Biochemist: The target is a DUF6984 domain-containing protein from Parvibaculum.

Target sequence: MRPEEKLLIFNAARCLDGKRAGRLLSDMDCATARSELPDGSIVGFEIDGYDRPETWQQRAVPVEMEVDDEDGAEISATLYTDSNDRLLEMELIRRCGGPVVRPRWQTLRLWA

Starting minibinder: MIRASAVVTDEDGNDVVQSVTALLFDDKNGNYDIVLRIRFKEPQKGNKPYKVVITLEDGETIEMTITEAKGKYSDFFFDLDEVLR

Here is the predicted structure of the unmutated complex.
Amino acid sequence: MRPEEKLLIFNAARCLDGKRAGRLLSDMDCATARSELPDGSIVGFEIDGYDRPETWQQRAVPVEMEVDDEDGAEISATLYTDSNDRLLEMELIRRCGGPVVRPRWQTLRLWA
Amino acid sequence: MIRASAVVTDEDGNDVVQSVTALLFDDKNGNYDIVLRIRFKEPQKGNKPYKVVITLEDGETIEMTITEAKGKYSDFFFDLDEVLR
């Protein structure tokens, strides 16, 4: 799992109640990340020892995160869980669409 | 940026998506760029239309048609003023 993936999960967890935060951080420690798209804008997580139900539903963690791409374009960053609150996916969506290039993760910010 | 909800249906009114994300980015000229990411239940071939209804925070809706959705994931972007015209 890459440092930027851990950074996103950690920042999301800090904004949740202790039970949900603990679940995400525990899952992070036991997860393998896999890019679903070539630009890395969707990363799926598989958790060791967890049999994810085939009928799972994606739920956005209610933490709004934003980061700048290398050219200054805004990127929305979203963390998802399944319906059991287990770590599922991170998604990056760049302003005006198109591929994510190289996020400047030091610019990561939370906003309400 | 503002997150909106969106519904995507095929020409028969069927729900064909696993998920959709709609975001409005302030263009700093009093308008917004709309980015739509659609994850389809099955990969699409880009040969049929889909109706999109975006619901804004105030309950106002925006309707549009997209015709070039291809693959499992499709991204579209629009200028809000042009869509409302």

Structural biologist: All the structures and binding changes here are computed predictions, with no measurement to confirm them.

Biochemist: We begin with Phe25Lys/Tyr73Arg. The binder's Phe25, on strand 2, rests against target Glu74 and Arg95, and its loop residue Tyr73 against target Leu37 and Ile42. Is this candidate predicted to bind worse than the start?

Structural biologist: Yes, far worse, with no reliable bound arrangement. Flexible, charged side chains may be poor substitutes for aromatic rings here, but the edits' effects can't be separated. The start remains our reference, the best design so far.

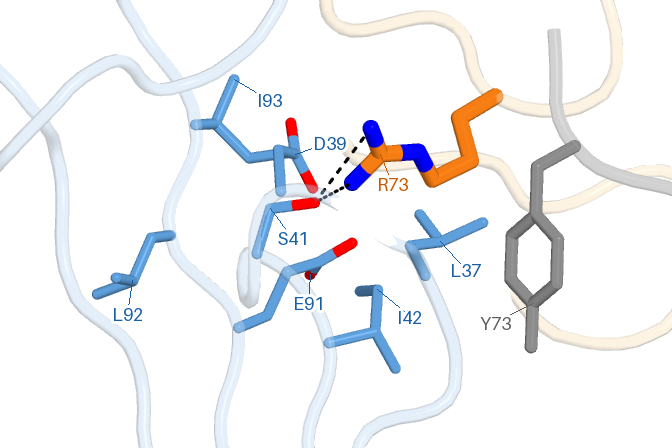
Tyr73Arg near target Leu37 and Ile42, with the old side chain gray, the new one orange and target residues blue. Throughout, dashed lines are the polar contacts of just the one model drawn; the discussion ignores those that don't recur across predictions.

Biochemist: Take Ser19Tyr/Ser74Pro. Ser19, on strand 2, touches and hydrogen-bonds to target Gln58, while the binder's Ser74 sits in a loop without lasting target contact. Do these edits cost any predicted binding?

Structural biologist: No, predicted binding improves, and this becomes the reference. Tyr19 loses the hydrogen bond but lies against target Gln58 and Tyr80, while Pro74 stays off the target. The ring may cover more surface and proline may stiffen the loop, though neither can take the credit alone.

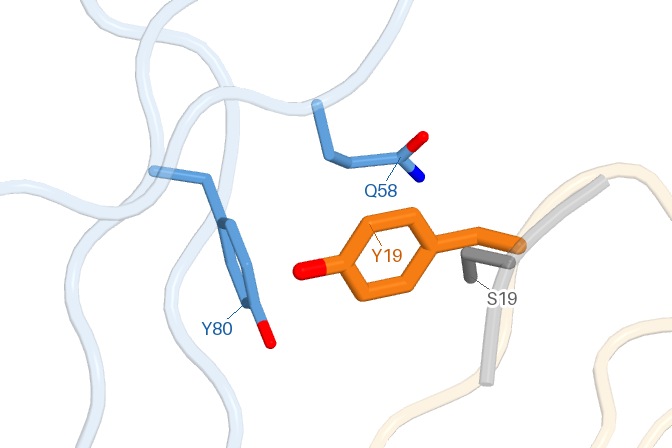
Ser19Tyr with target Gln58 and Tyr80.

Biochemist: Assume we introduce Phe25Leu/Tyr73Phe. Phe25 now touches target Glu74, Ser76 and Arg95, and Tyr73 still meets target Leu37 and Ile42. Is binding predicted to drop?

Structural biologist: Yes, steeply, and the binder's placement becomes uncertain. Both edits keep hydrophobic character, but one removes a ring and the other a hydroxyl. Either loss could matter.

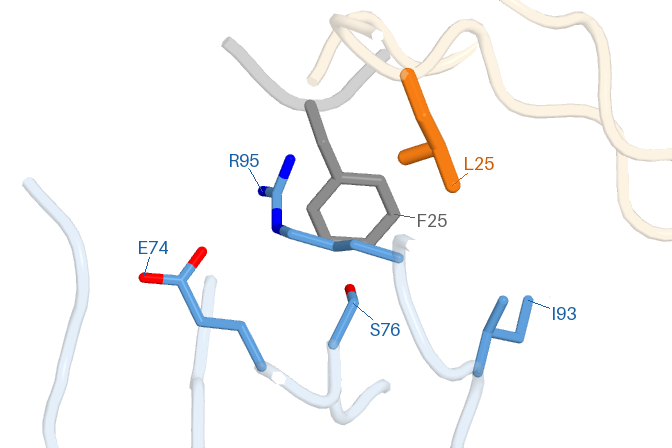
Phe25Leu with target Glu74, Ser76, Ile93 and Arg95.

Biochemist: On the binder's strand 3, Asp33 forms a salt bridge with target Arg95. Does Asp33Asn weaken predicted binding?

Structural biologist: No, it strengthens it in the model, so the reference takes on Asn33. The neutral amide makes no lasting target contact. Elsewhere, binder Arg3 gains contact with target Ala60 and a hydrogen bond to Tyr80, while binder Val35 leaves target Arg95 and Cys96. The binder may settle differently, though the contacts don't clearly explain the gain.

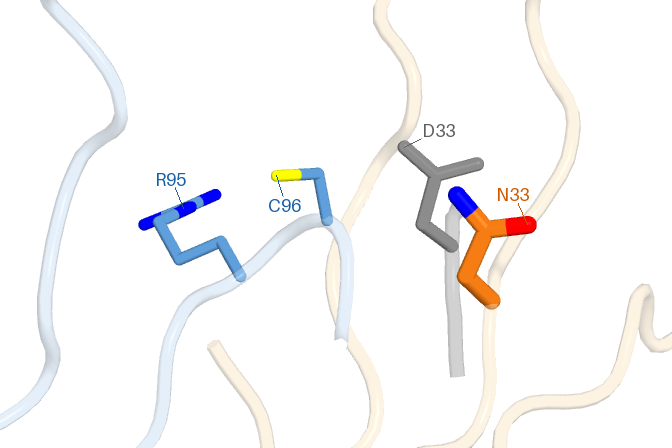
Asp33Asn with target Arg95 and Cys96.

Biochemist: That Arg3, on strand 1, touches target Ala60 and Thr78 and hydrogen-bonds to Thr78 and Tyr80. Is Arg3Met expected to make a worse binder than the reference?

Structural biologist: Yes, much worse. Met3 only brushes against Thr78, and binder Phe25 and Arg37 lose contact with target Ile93. Methionine offers a long side chain without arginine's hydrogen-bond donors, which probably help hold this edge in place.

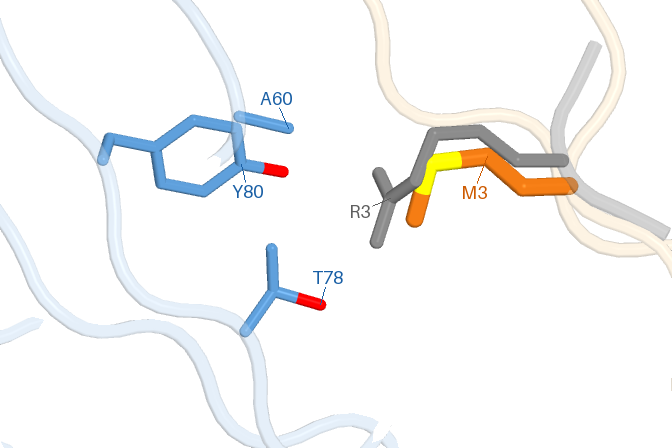
Arg3Met with target Ala60, Thr78 and Tyr80.

Biochemist: In the reference, the binder's Phe25 lies against target Ser76, Ile93 and Arg95. Does Phe25Leu alone cost us anything in the prediction?

Structural biologist: Yes, a great deal of predicted binding is lost, and no dependable complex emerges. So leucine is damaging even with Tyr73 intact. A flat ring may fit along the isoleucine and arginine in a way a smaller, branched group cannot.

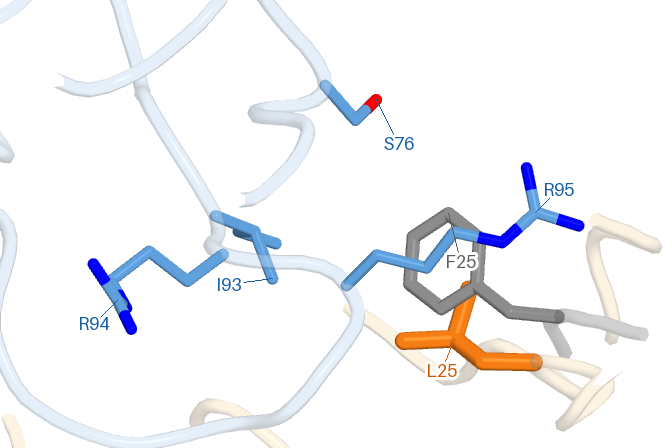
Phe25Leu with target Ser76, Ile93, Arg94 and Arg95.

Biochemist: Suppose we make Tyr19Phe, where the binder's tyrosine leans on target Gln58 and Tyr80. Is binding predicted to fall?

Structural biologist: No, it's predicted to stay about level. Phe19 meets the same residues, suggesting that the ring does the work and the hydroxyl adds little. The reference keeps Tyr19.

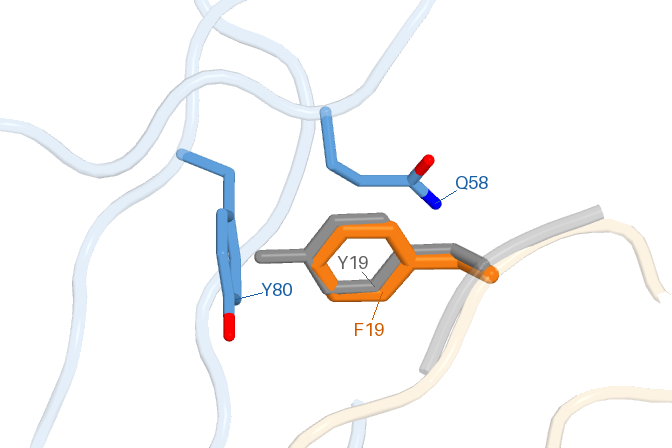
Tyr19Phe with target Gln58 and Tyr80.

Biochemist: Thr21Asn/Phe25Tyr changes two residues on strand 2. Thr21 hydrogen-bonds to target Tyr80 and Glu91, also pressing against the latter, and Phe25 covers target Ser76, Ile93 and Arg95. Does the pair weaken modelled binding?

Structural biologist: Yes, severely, leaving no trustworthy docked structure. Asparagine may misplace the hydrogen bonds, and it suits a strand less well than threonine. The added hydroxyl at 25 might also fit badly, but this candidate can't distinguish those possibilities.

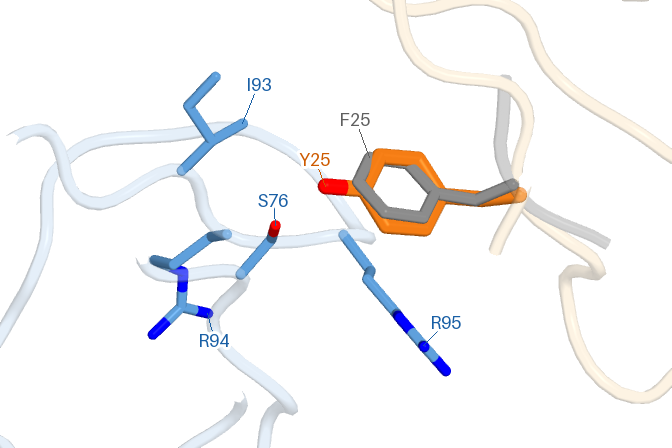
Phe25Tyr with target Ser76, Ile93, Arg94 and Arg95.

Biochemist: The binder's Arg37, on strand 3, hydrogen-bonds to the side chain and backbone of target Ser41, lies along Ile42 and Ile93, and forms a salt bridge with Glu91. Is the predicted binder worse after Arg37Leu?

Structural biologist: Yes, far worse, and its position is unresolved. Leucine could suit the isoleucines, but it is shorter and has neither charge nor side-chain donors. This site seems to need arginine's polar tip as well as its hydrocarbon stem.

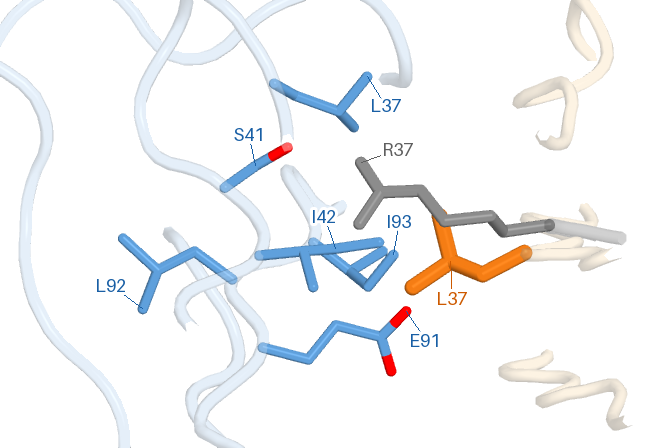
Arg37Leu laid onto the earlier design's pose, with target Ser41, Ile42, Glu91 and Ile93.

Biochemist: Consider Tyr19Leu/Leu23Gln, both on strand 2. Tyr19 contacts target Gln58 and Tyr80, and Leu23 sits against target Ile93. Is there a cost in computed binding?

Structural biologist: Yes, a large predicted loss. Leu19 keeps Gln58 but misses Tyr80, and Gln23 only grazes Ile93 and its neighbors. The hydrogen bonds from binder Gln18 to target Gln58 and from binder Thr21 to target Tyr80 also disappear. Losing the ring, putting a polar group beside Ile93, or both could be responsible.

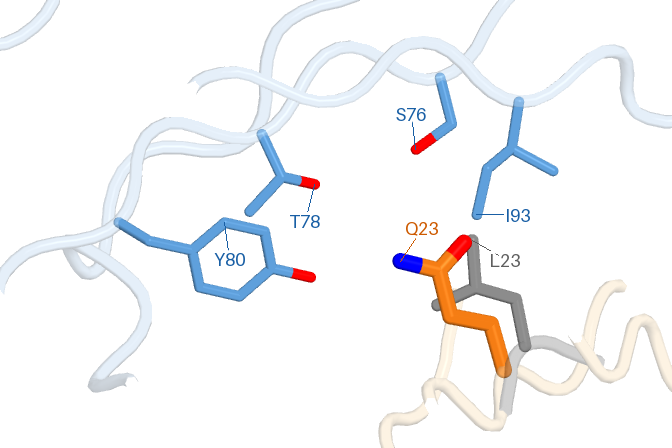
Leu23Gln with target Ser76, Thr78, Tyr80 and Ile93.

Biochemist: Assume Arg39Asn/Phe77Arg goes in. The binder's Arg39, on strand 3, forms salt bridges with target Glu89 and Glu91, and Phe77, on strand 6, rests on target Cys96 and Gly97. Is binding predicted to drop?

Structural biologist: Yes, it's predicted to drop sharply. Asn39 scarcely reaches Glu89. Arg77 keeps Gly97 and hydrogen-bonds to the backbone of target Arg94 and Arg95, but gives up Cys96. Those new bonds apparently don't repay the lost salt bridges and ring contact, though we can't divide the blame.

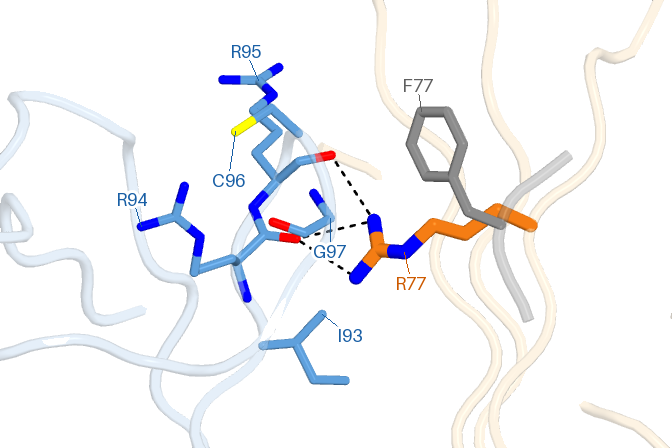
Phe77Arg with target Arg94, Arg95, Cys96 and Gly97.

Biochemist: Arg39Tyr replaces that same arginine, the partner of target Glu89 and Glu91. Does it weaken predicted binding?

Structural biologist: No, modelled binding looks essentially unaffected. Tyr39 hydrogen-bonds to Glu89 and Glu91 and lies against target Ile42 and Glu89, although binder Arg37 loses its salt bridge to Glu91. A long donor with a broad face can apparently stand in for the positive charge. The reference retains Arg39.

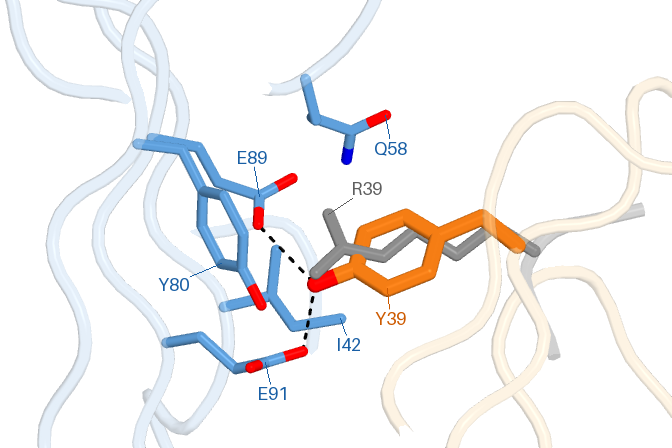
Arg39Tyr with target Ile42, Glu89 and Glu91.

Biochemist: Phe25Ile swaps the ring that meets target Ser76, Ile93 and Arg95. Is this candidate expected to bind worse than the reference?

Structural biologist: Yes, much worse. Ile25 retains only Arg95. Binder Leu23 also loses target Ile93, and binder Arg39 its salt bridge to Glu91. As with leucine, hydrophobicity seems insufficient without the ring's reach and shape.

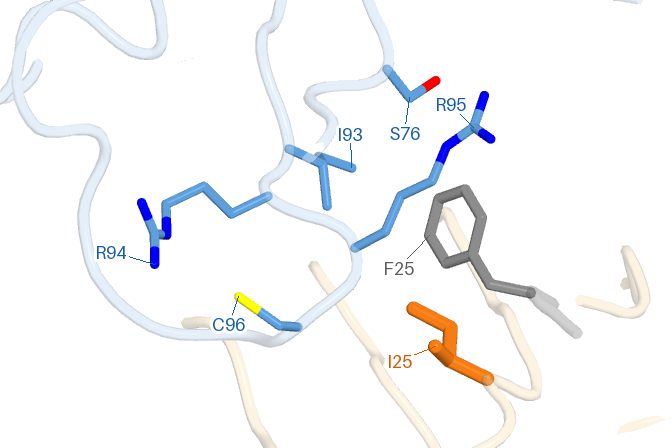
Phe25Ile with target Ser76, Ile93 and Arg95.

Biochemist: Ile54, on the binder's strand 4, has no stable contact with the target. Does Ile54Leu cost us any predicted binding?

Structural biologist: No, it gains binding in the prediction and becomes the reference. Leu54 doesn't engage the target either, so the contacts offer no explanation. Moving the side chain's branch point might adjust the binder's internal packing, but that is conjecture.

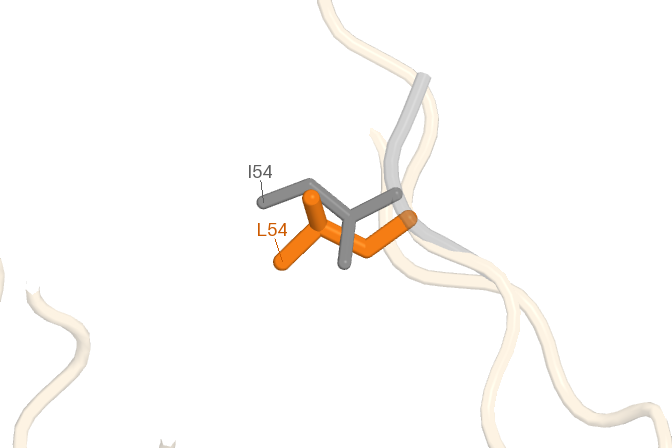
Ile54Leu, with no target residue close enough to be drawn.

Biochemist: Say we put Arg39Glu into that reference, where the arginine still pairs with target Glu89 and Glu91. Is binding predicted to decline?

Structural biologist: Yes, heavily, and no convincing binding mode is found. A negative charge facing those glutamates probably repels them. That fits with the tolerance of neutral tyrosine, which can still donate a hydrogen bond.

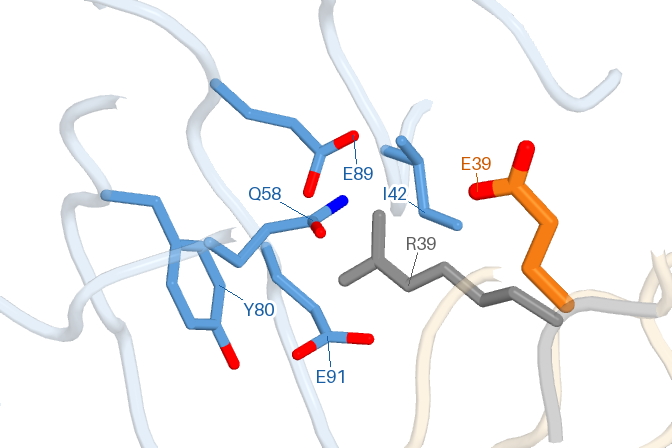
Arg39Glu laid onto the earlier design's pose, with target Ile42, Glu89 and Glu91.

Biochemist: Arg37Met changes the binder residue that links target Ser41 and Glu91 while lying along Ile42 and Ile93. Does it weaken computed binding?

Structural biologist: Yes, greatly, with no secure placement on the target. Methionine is longer and more flexible than leucine, yet fares poorly too. Both lack the charged, hydrogen-bonding tip, which strengthens the inference that it matters here.

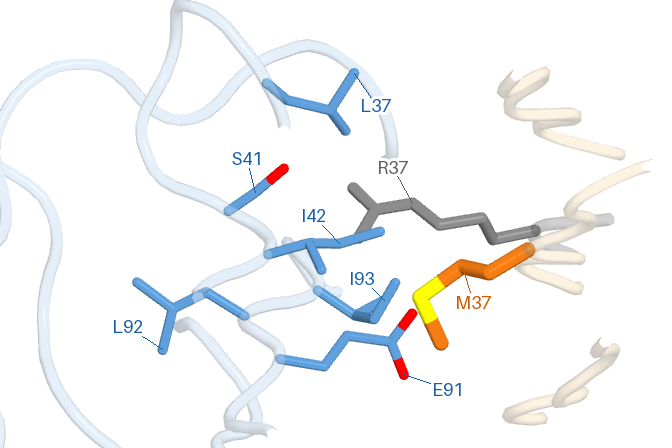
Arg37Met laid onto the earlier design's pose, with target Ser41, Ile42, Glu91 and Ile93.

Biochemist: With Leu54 in place, Phe25 still touches target Ser76, Ile93 and Arg95. Is Phe25Leu predicted to give a worse binder in this setting?

Structural biologist: Yes, far worse. This time a complex is modelled, but Leu25 touches only Arg95, and binder Gln18 loses its hydrogen bond to target Gln58. Like isoleucine, leucine seems unable to span the patch that phenylalanine covers.

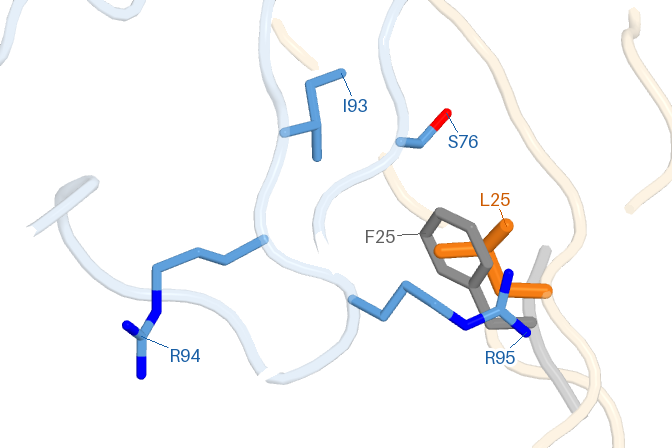
Phe25Leu with target Ser76, Ile93, Arg94 and Arg95.

Biochemist: Which design comes out best overall?

Structural biologist: The reference carrying Ser19Tyr/Asp33Asn/Ile54Leu/Ser74Pro. It is predicted to bind far better than the start, with a confidently modelled interface.

Final sequence: MIRASAVVTDEDGNDVVQYVTALLFDDKNGNYNIVLRIRFKEPQKGNKPYKVVLTLEDGETIEMTITEAKGKYPDFFFDLDEVLR

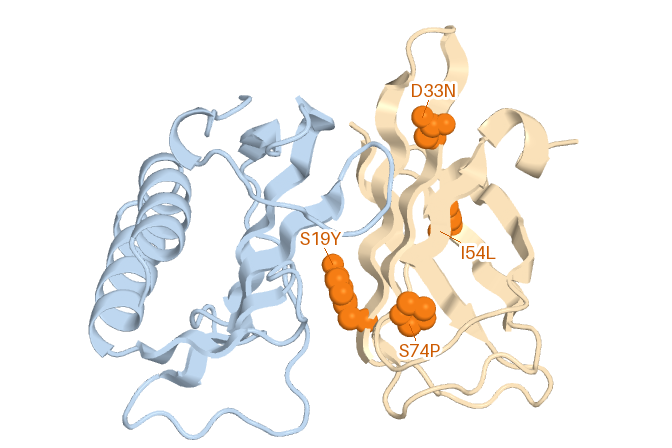
The whole final complex, with the target pale blue, the binder pale orange and the side chains that differ from the start as orange spheres.

Biochemist: So what does this target want from a binder?

Structural biologist: The predictions favor phenylalanine at binder position 25, across target Ser76, Ile93 and Arg95. They favor arginine at 37, linking target Ser41 and Glu91, and at 3, near target Ala60 and Thr78. Position 39 suits a long donor, arginine or tyrosine, facing target Glu89 and Glu91, and 19 suits tyrosine or phenylalanine against target Gln58 and Tyr80.

Binder Thr21, Leu23, Tyr73 and Phe77 supply further hydrogen bonding and hydrophobic contact and look worth keeping, although each is changed only in paired edits. Asn33 and Leu54 are favored without steady target contact, while Pro74's own contribution is unknown.

The predictions argue against leucine or isoleucine at 25, purely hydrophobic replacements for Arg3 or Arg37, and a negative charge at 39.